Side-chain edits in a minibinder for a Formosa ribosomal subunit interface protein

A tyrosine near the start of a helix, flanked by an asparagine and a phenylalanine, was the most distinctive residue of the site examined on the ribosomal subunit interface protein from Formosa. Every binding effect and structure described here was predicted by computation, not measured.

Target sequence: MELQFEYVNIPKNNYFEYLAEEHLNPLAKKFPIVIEAKVLFKVENTSVNIDNVCLINLKTKESSIVVEAHETSIEQAIHKTSKSLENELQNTYKNN

Starting minibinder, 63 residues: ESPERFDMPLRAAYNSFAPLLPEAEPEDVMEYAKMLAEASDRGDRAEIERVHRAVVERARREQ

Co-folded model of the target and the binder:
């Protein structure tokens, strides 16, 4: 599966890319309709907390699925967006 | 090259590992985080995987 990474106001991070690949590549194997994903990482610092954002635009042969999460760490944001994508793919392409 | 840029990868790694190892000494978690952040900075994917796996395995053993 083809992956593209974008960073908004943060530097490139090879660990975040590794995590995203670990979560997304199994989805592409389970759902062959998946073609590529664009993964965006953004970190917003406030005086109170750090808002960690992961947004994934997943392209399939039929459409695009966009999910986004805001968490206390990028790892959690990646996990949440990946879980959301799995649920969307299951609901769309599962025959239960 | 700013200290903030270096601190950000380290903070991200620490925040990833700390919840996995609630019983571990903060110094141990920080050591894992430093190894991961340094591997991330140089793009060493094999080392990133090694460190991440080591943390996960320690978390299993300590549960």
């Amino acid at each position: 599966m083809e992956l593209q990474f974008e960073y908004v106001n943060i530097p490139k991070n090879n660990y975040f890319e590794y995590l995203a690949e670990e979560h997304l590549n199994p989805l592409a194997k389970k759902f062959p309709i998946v073609i590529e994903a664009k993964v965006l990482f953004k970190v917003e610092n406030t005086s109170v907390n750090i808002d960690n954002v992961c947004l994934i635009n997943l392209k399939t042969k039929e459409s695009s699925i966009v999910v986004e999460a805001h968490e206390t760490s990028i790892e959690q944001a990646i996990h949440k967006t990946s879980k959301s994508l799995e649920n969307e793919l299951q609901n769309t392409y599962k025959n239960n | 090259e700013s200290p903030e840029r270096f601190d950000m990868p380290l903070r991200a790694a620490y925040n990833s590992f700390a919840p996995l190892l609630p019983e571990a000494e903060p110094e141990d978690v920080m050591e894992y985080a430093k190894m991961l952040a340094e591997a991330s900075d140089r793009g060493d994917r094999a080392e990133i995987e090694r460190v991440h796996r080591a943390v996960v395995e320690r978390a299993r053993r300590e549960q």

In each round a script edited the running best, which was initially the starting design. Edits always refer to the binder and were carried forward only where stated.

In round 1, N15R in helix 1 and H52Y in helix 3 underperformed the starting design in silico. Neither design could be placed reliably on the target, so contacts offered no explanation.

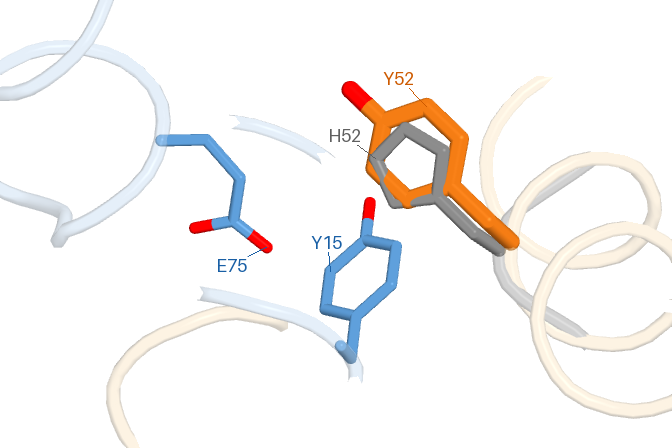
H52Y near target Y15 and E75, with the old binder laid onto the new pose; close-ups show old side chains gray, new ones orange and target residues blue. These views use one predicted model apiece and draw its polar contacts as dashes; some don't hold up in repeat predictions, and the text doesn't count them.

Round 2 brought M8Y and P9S into helix 1 and was expected to give a far stronger binder. A defined pose emerged, with Y8 against target I10, P11 and F16, and S9 grazing target N13. The ring plausibly suited that nonpolar patch, and removing proline may have steadied the helix, but neither edit was tested alone. Both were kept.

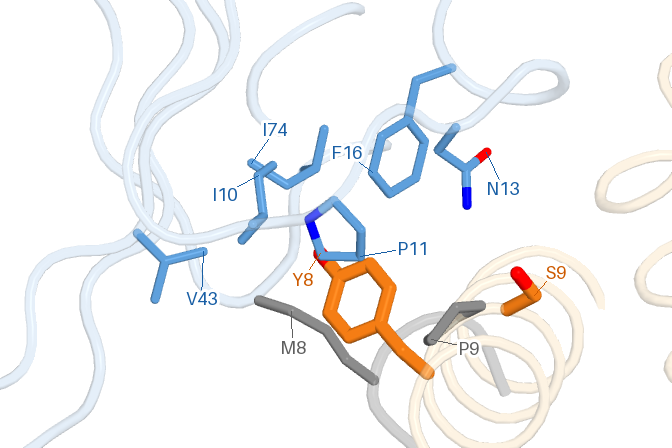
M8Y and P9S with target I10, P11, N13, F16, V43 and I74.

I48W, in helix 3, greatly underperformed the running best in silico in round 3. I48 had nestled among target N14, Y15 and Y18, whereas the variant had no dependable pose. Tryptophan was probably too bulky for that space.

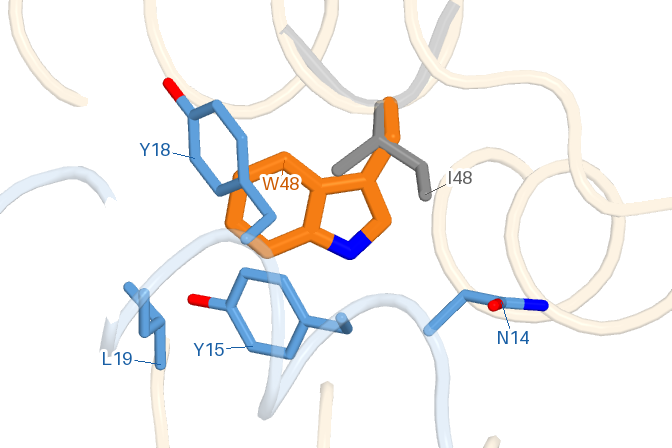
I48W laid onto the earlier pose, with target N14, Y15, Y18 and L19.

Round 4 paired S40G in helix 2 with R45Y in helix 3, and a much weaker binder was expected. S40 had hydrogen-bonded to target N13 and the backbone of N14 and Y15, while R45 had lain against target Y18 and formed a salt bridge with E21. The variant's placement was uncertain.

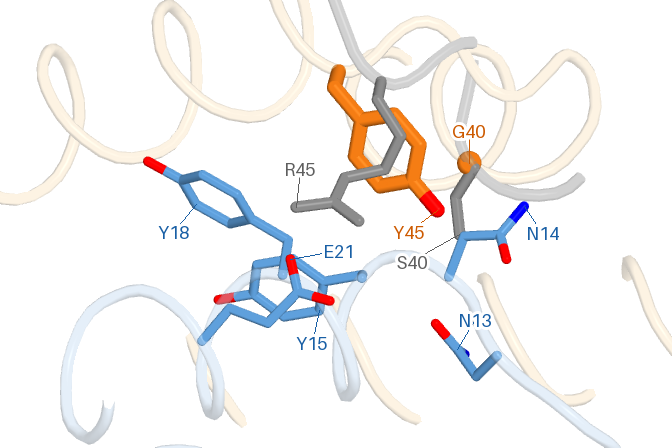
S40G and R45Y with target N13, N14, Y15, Y18 and E21.

Round 5 tested S40G alone, which underperformed by a wide margin in silico. This edit sufficed to unsettle the pose. Glycine lacks the hydroxyl that probably anchored the binder at the start of the target helix, and it may also have loosened the binder's own helix.

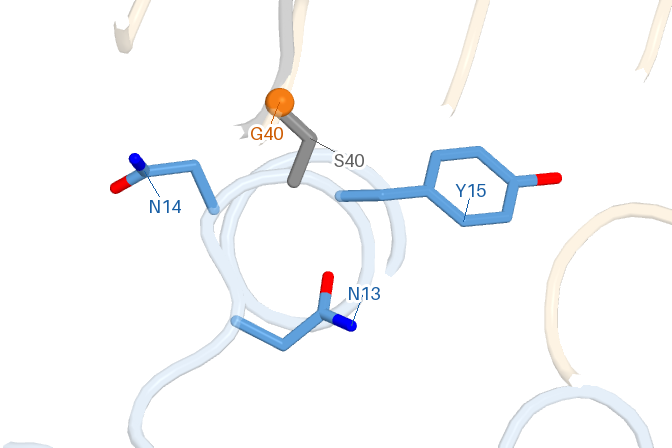
S40G with target N13, N14 and Y15.

With I48S, the round 6 design was expected to be a far weaker binder. The packing against target N14, Y15 and Y18 gave way to an uncertain pose. Together with the tryptophan result, this suggested a need for a medium-sized hydrophobic side chain.

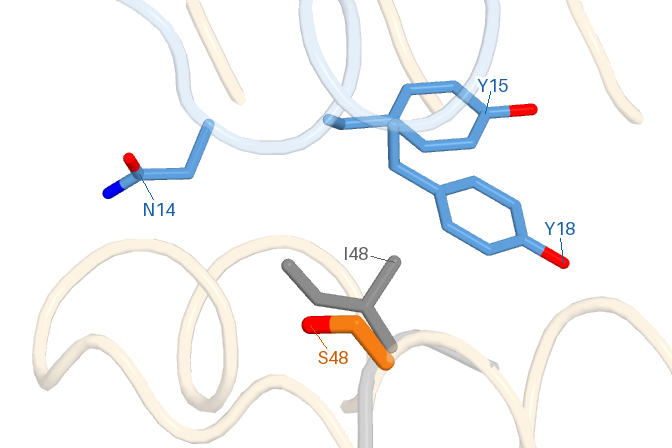
I48S laid onto the earlier pose, with target N14, Y15 and Y18.

In round 7, A13R in helix 1 underperformed heavily in silico. Alanine had made no steady contact, while arginine hydrogen-bonded to target N13, touched Y15 and paired with E75. Elsewhere, binder Y8, F17 and H52 gained contacts, but Y8 and A12 left target F16, and binder S16 lost its hydrogen bond to target Y15. Accommodating the long, charged side chain may have cost more than the new bonds returned.

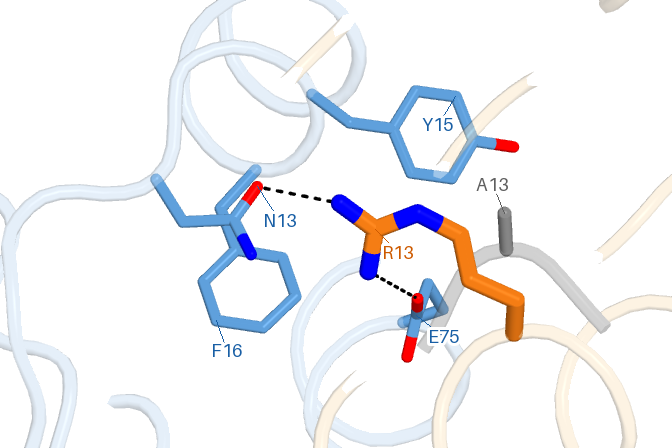
A13R with target N13, Y15, F16 and E75.

Round 8 made E49K in helix 3, which outperformed the running best in silico and was retained. Both side chains rested on target Y18, and binder S16 lost its packing against target E75, so contacts did not explain the gain. A positive charge may have better suited a target helix bearing E17 and E21.

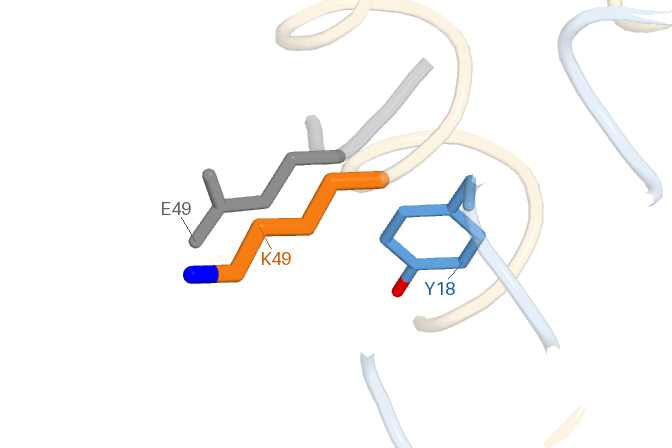
E49K with target Y18.

L36R in helix 2 and H52F were expected to yield a much weaker binder in round 9. L36 had touched target Y15, and H52 had met target Y15, Y18 and L19, but the variant could not be positioned with confidence. Burying a charge or losing histidine's polar ring could each have been responsible.

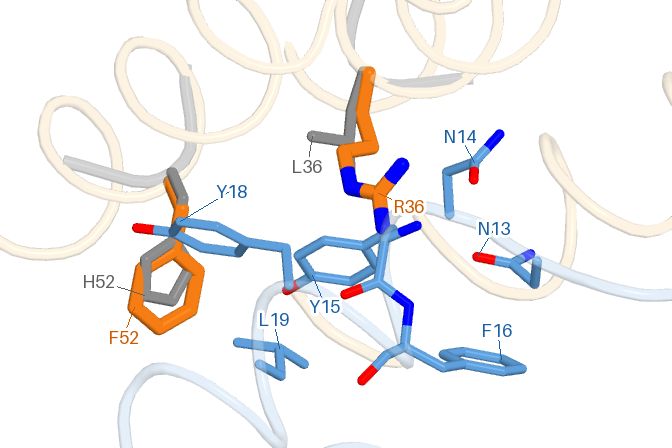
L36R and H52F laid onto the earlier pose, with target N13, N14, Y15, F16, Y18 and L19.

Round 10 combined S16D in helix 1 with R45Y and underperformed in silico. D16 preserved serine's contacts with target Y15 and added hydrogen bonds to target S73 and the E75 backbone, but put its negative charge near that glutamate. Y45 exchanged target Y18 and the E21 salt bridge for N14. Either the repulsion or that exchange may have outweighed the added bonds.

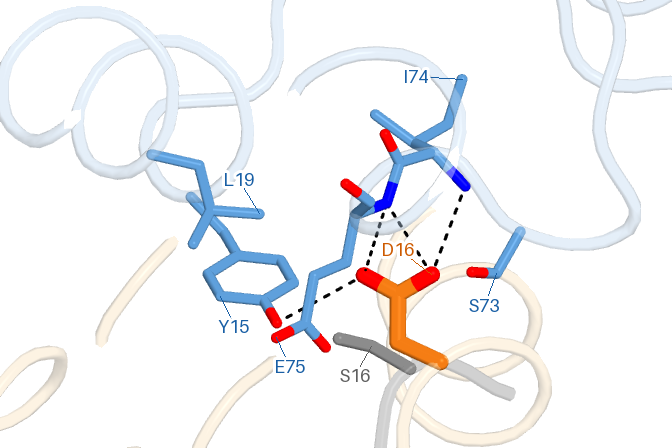
S16D with target Y15, L19, S73, I74 and E75.

In round 11, R45E with I48F underperformed severely in silico. No reliable pose remained. Glutamate may have repelled target E21, arginine's former partner, and phenylalanine may have crowded the space beside target N14, Y15 and Y18.

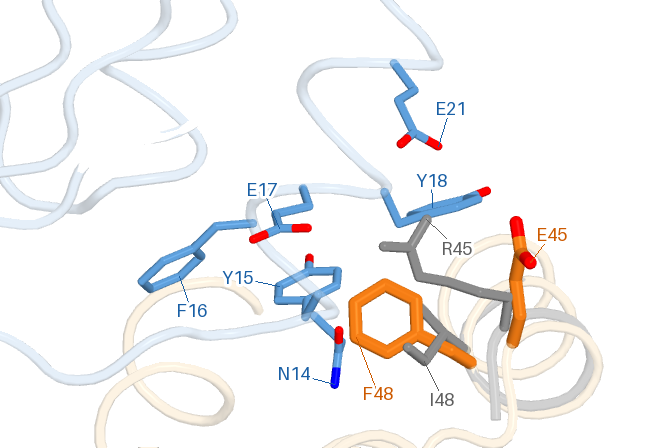
R45E and I48F laid onto the earlier pose, with target N14, Y15, F16, E17, Y18 and E21.

Round 12 placed A13I and F17L in helix 1, and a far stronger binder was expected. I13 reached target N13, Y15 and F16, which alanine had not, and L17 settled against target Y15, which phenylalanine had only brushed. Binder S16 shifted from target Y15 to the E75 backbone, binder L20 and S40 gained packing, and binder Y8 left target F16. A closer hydrophobic fit around the target's rings was a likely reason, and both edits were carried forward.

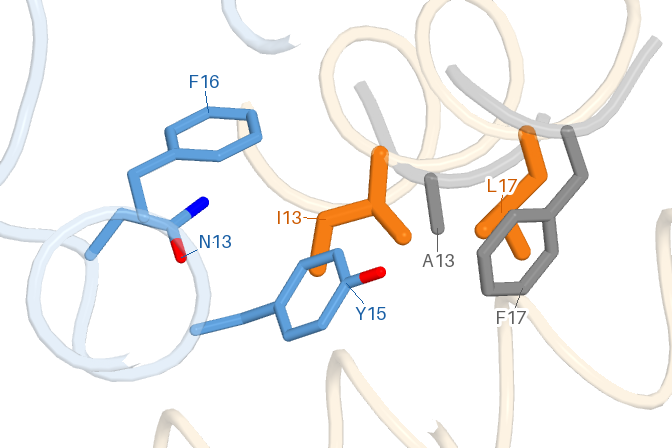
A13I and F17L with target N13, Y15 and F16.

I48M and H52L, in round 13, greatly underperformed the new running best in silico. M48 retained isoleucine's partners, but L52 only skimmed target Y15, Y18 and L19 and lacked the hydrogen bond that H52 now made to Y15. Binder I13, S16 and L17 each lost a contact while S9 and S40 gained one, suggesting a shifted fit.

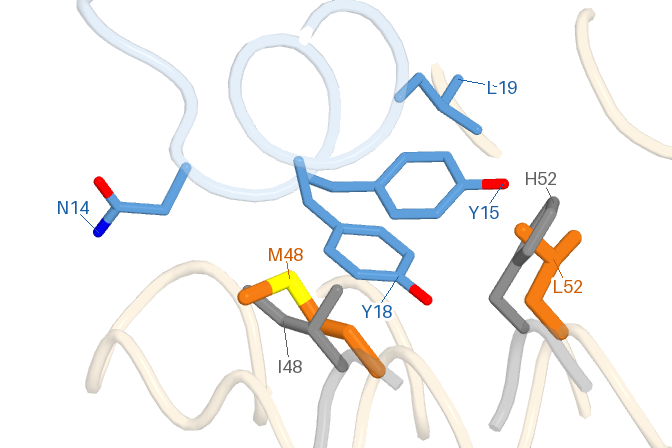
I48M and H52L with target N14, Y15, Y18 and L19.

The round 14 variant, R45H with H52I, was expected to be a far weaker binder. It gave up an arginine paired with target E17 and E21 and a histidine bonded to target Y15. Without a trustworthy pose, the loss could not be traced further.

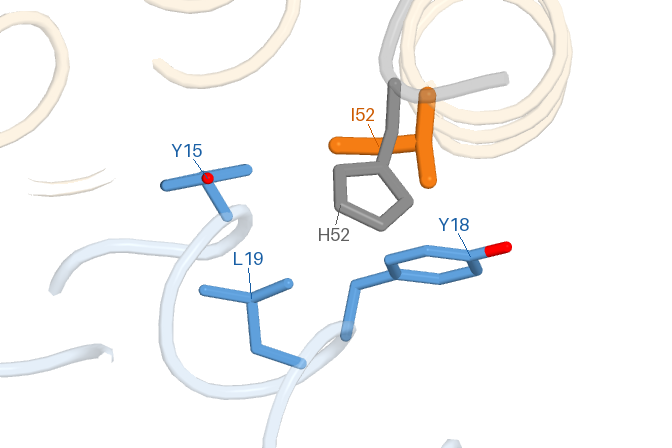
H52I with target Y15, Y18 and L19.

Round 15 introduced K49M and H52T, which underperformed heavily in silico. M49 stayed on target Y18, but the shorter T52 lost target L19 and the hydrogen bond to Y15. Binder S16 also lost its bond to target E75, and binder L17 left target Y15, consistent with a looser interface.

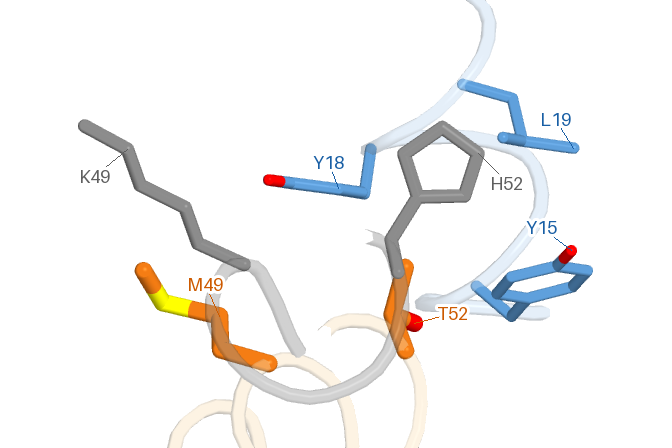
K49M and H52T with target Y15, Y18 and L19.

For R45K with H52W in round 16, the expectation was a much weaker binder. K45 paired with target E21 but not E17. W52 covered the same residues as histidine without bonding to target Y15, and binder S16 and L17 lost contacts as in round 15. Packing alone at position 52 may have been insufficient.

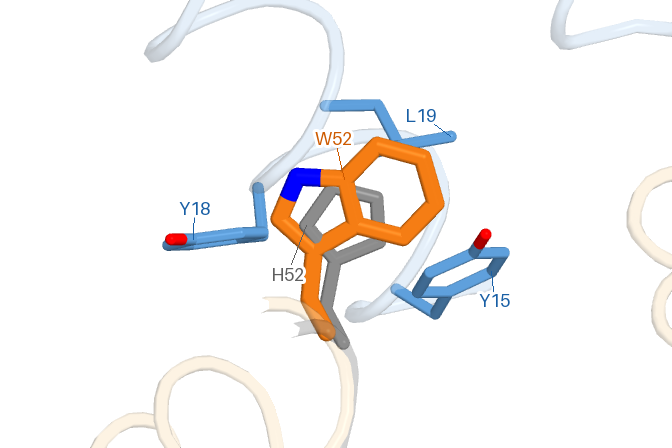
H52W with target Y15, Y18 and L19.

In round 17, R45H with K49Q roughly matched the running best in silico and was not adopted. H45 traded both salt bridges for contact with target N14, while Q49 remained on target Y18. The bridges therefore seemed dispensable, which cast suspicion on H52I in round 14 without isolating it.

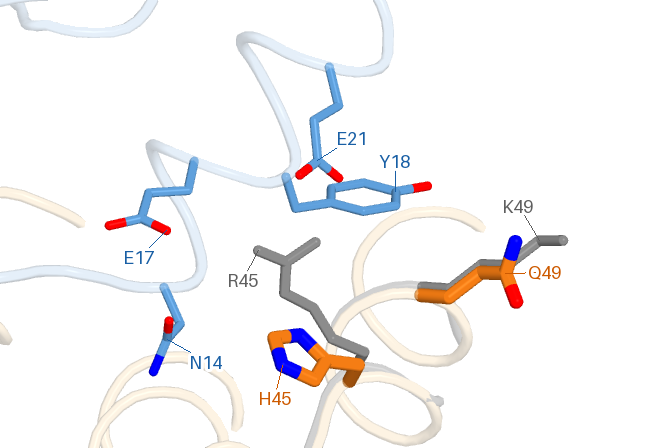
R45H and K49Q with target N14, E17, Y18 and E21.

Round 18 joined I13R to L36Y and was expected to produce a far weaker binder. Both original side chains had lain against target Y15, and the variant had no well-defined placement. Added charge and bulk probably fitted poorly around that ring, echoing round 7.

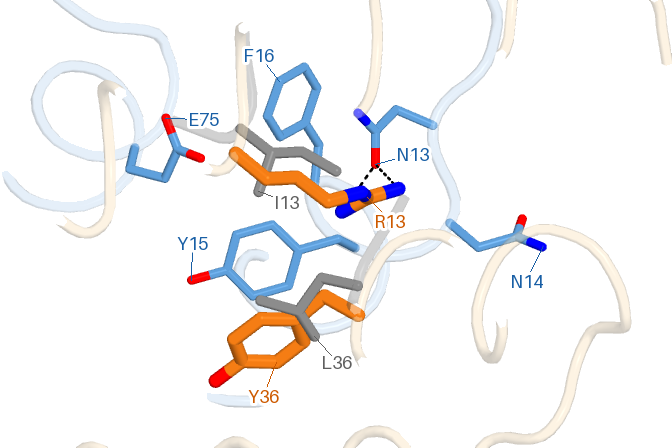
I13R and L36Y with target N13, N14, Y15, F16 and E75.

In round 19, R5E and A12L in helix 1 outperformed the running best in silico, and both were kept. E5 touched target P11 as arginine had, while L12 retained alanine's contact with target F16 and extended to I10. Wider hydrophobic coverage was a plausible cause, although the charge reversal could also have contributed.

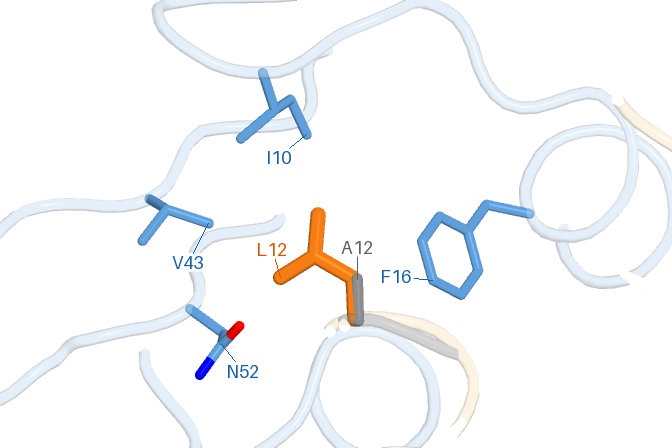
A12L with target I10, F16, V43 and N52.

The best design overall carried R5E, M8Y, P9S, A12L, A13I, F17L and E49K. It was expected to be a far stronger binder than the start, and its interface was modelled with confidence.

Final sequence: ESPEEFDYSLRLIYNSLAPLLPEAEPEDVMEYAKMLAEASDRGDRAEIKRVHRAVVERARREQ

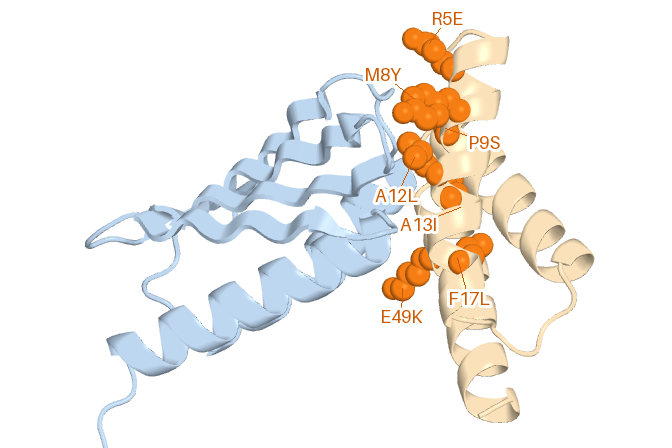
The final complex, with the target pale blue, the binder pale orange and side chains that differ from the start as orange spheres.

The predictions favored a binder that surrounded target Y15 with medium-sized aliphatic side chains, supplied by I13, L17, L36 and I48. They also favored an aromatic Y8 and an aliphatic L12 over the patch formed by target I10, P11 and F16. Compact polar residues completed the interface: binder S40 bonded to target N14, binder S16 to the backbone of target E75, and binder H52 to target Y15. Every variant that replaced H52 fared worse, although each carried a second edit.

Beside target Y18, the predictions preferred lysine to glutamate at binder position 49, and tolerated histidine at 45 together with glutamine at 49. They disfavored glycine at 40, tryptophan or serine at 48 and arginine at 13, and, on the less direct evidence of paired edits, arginine or tyrosine at 36 and acidic residues at 16 or 45 facing the target's glutamates.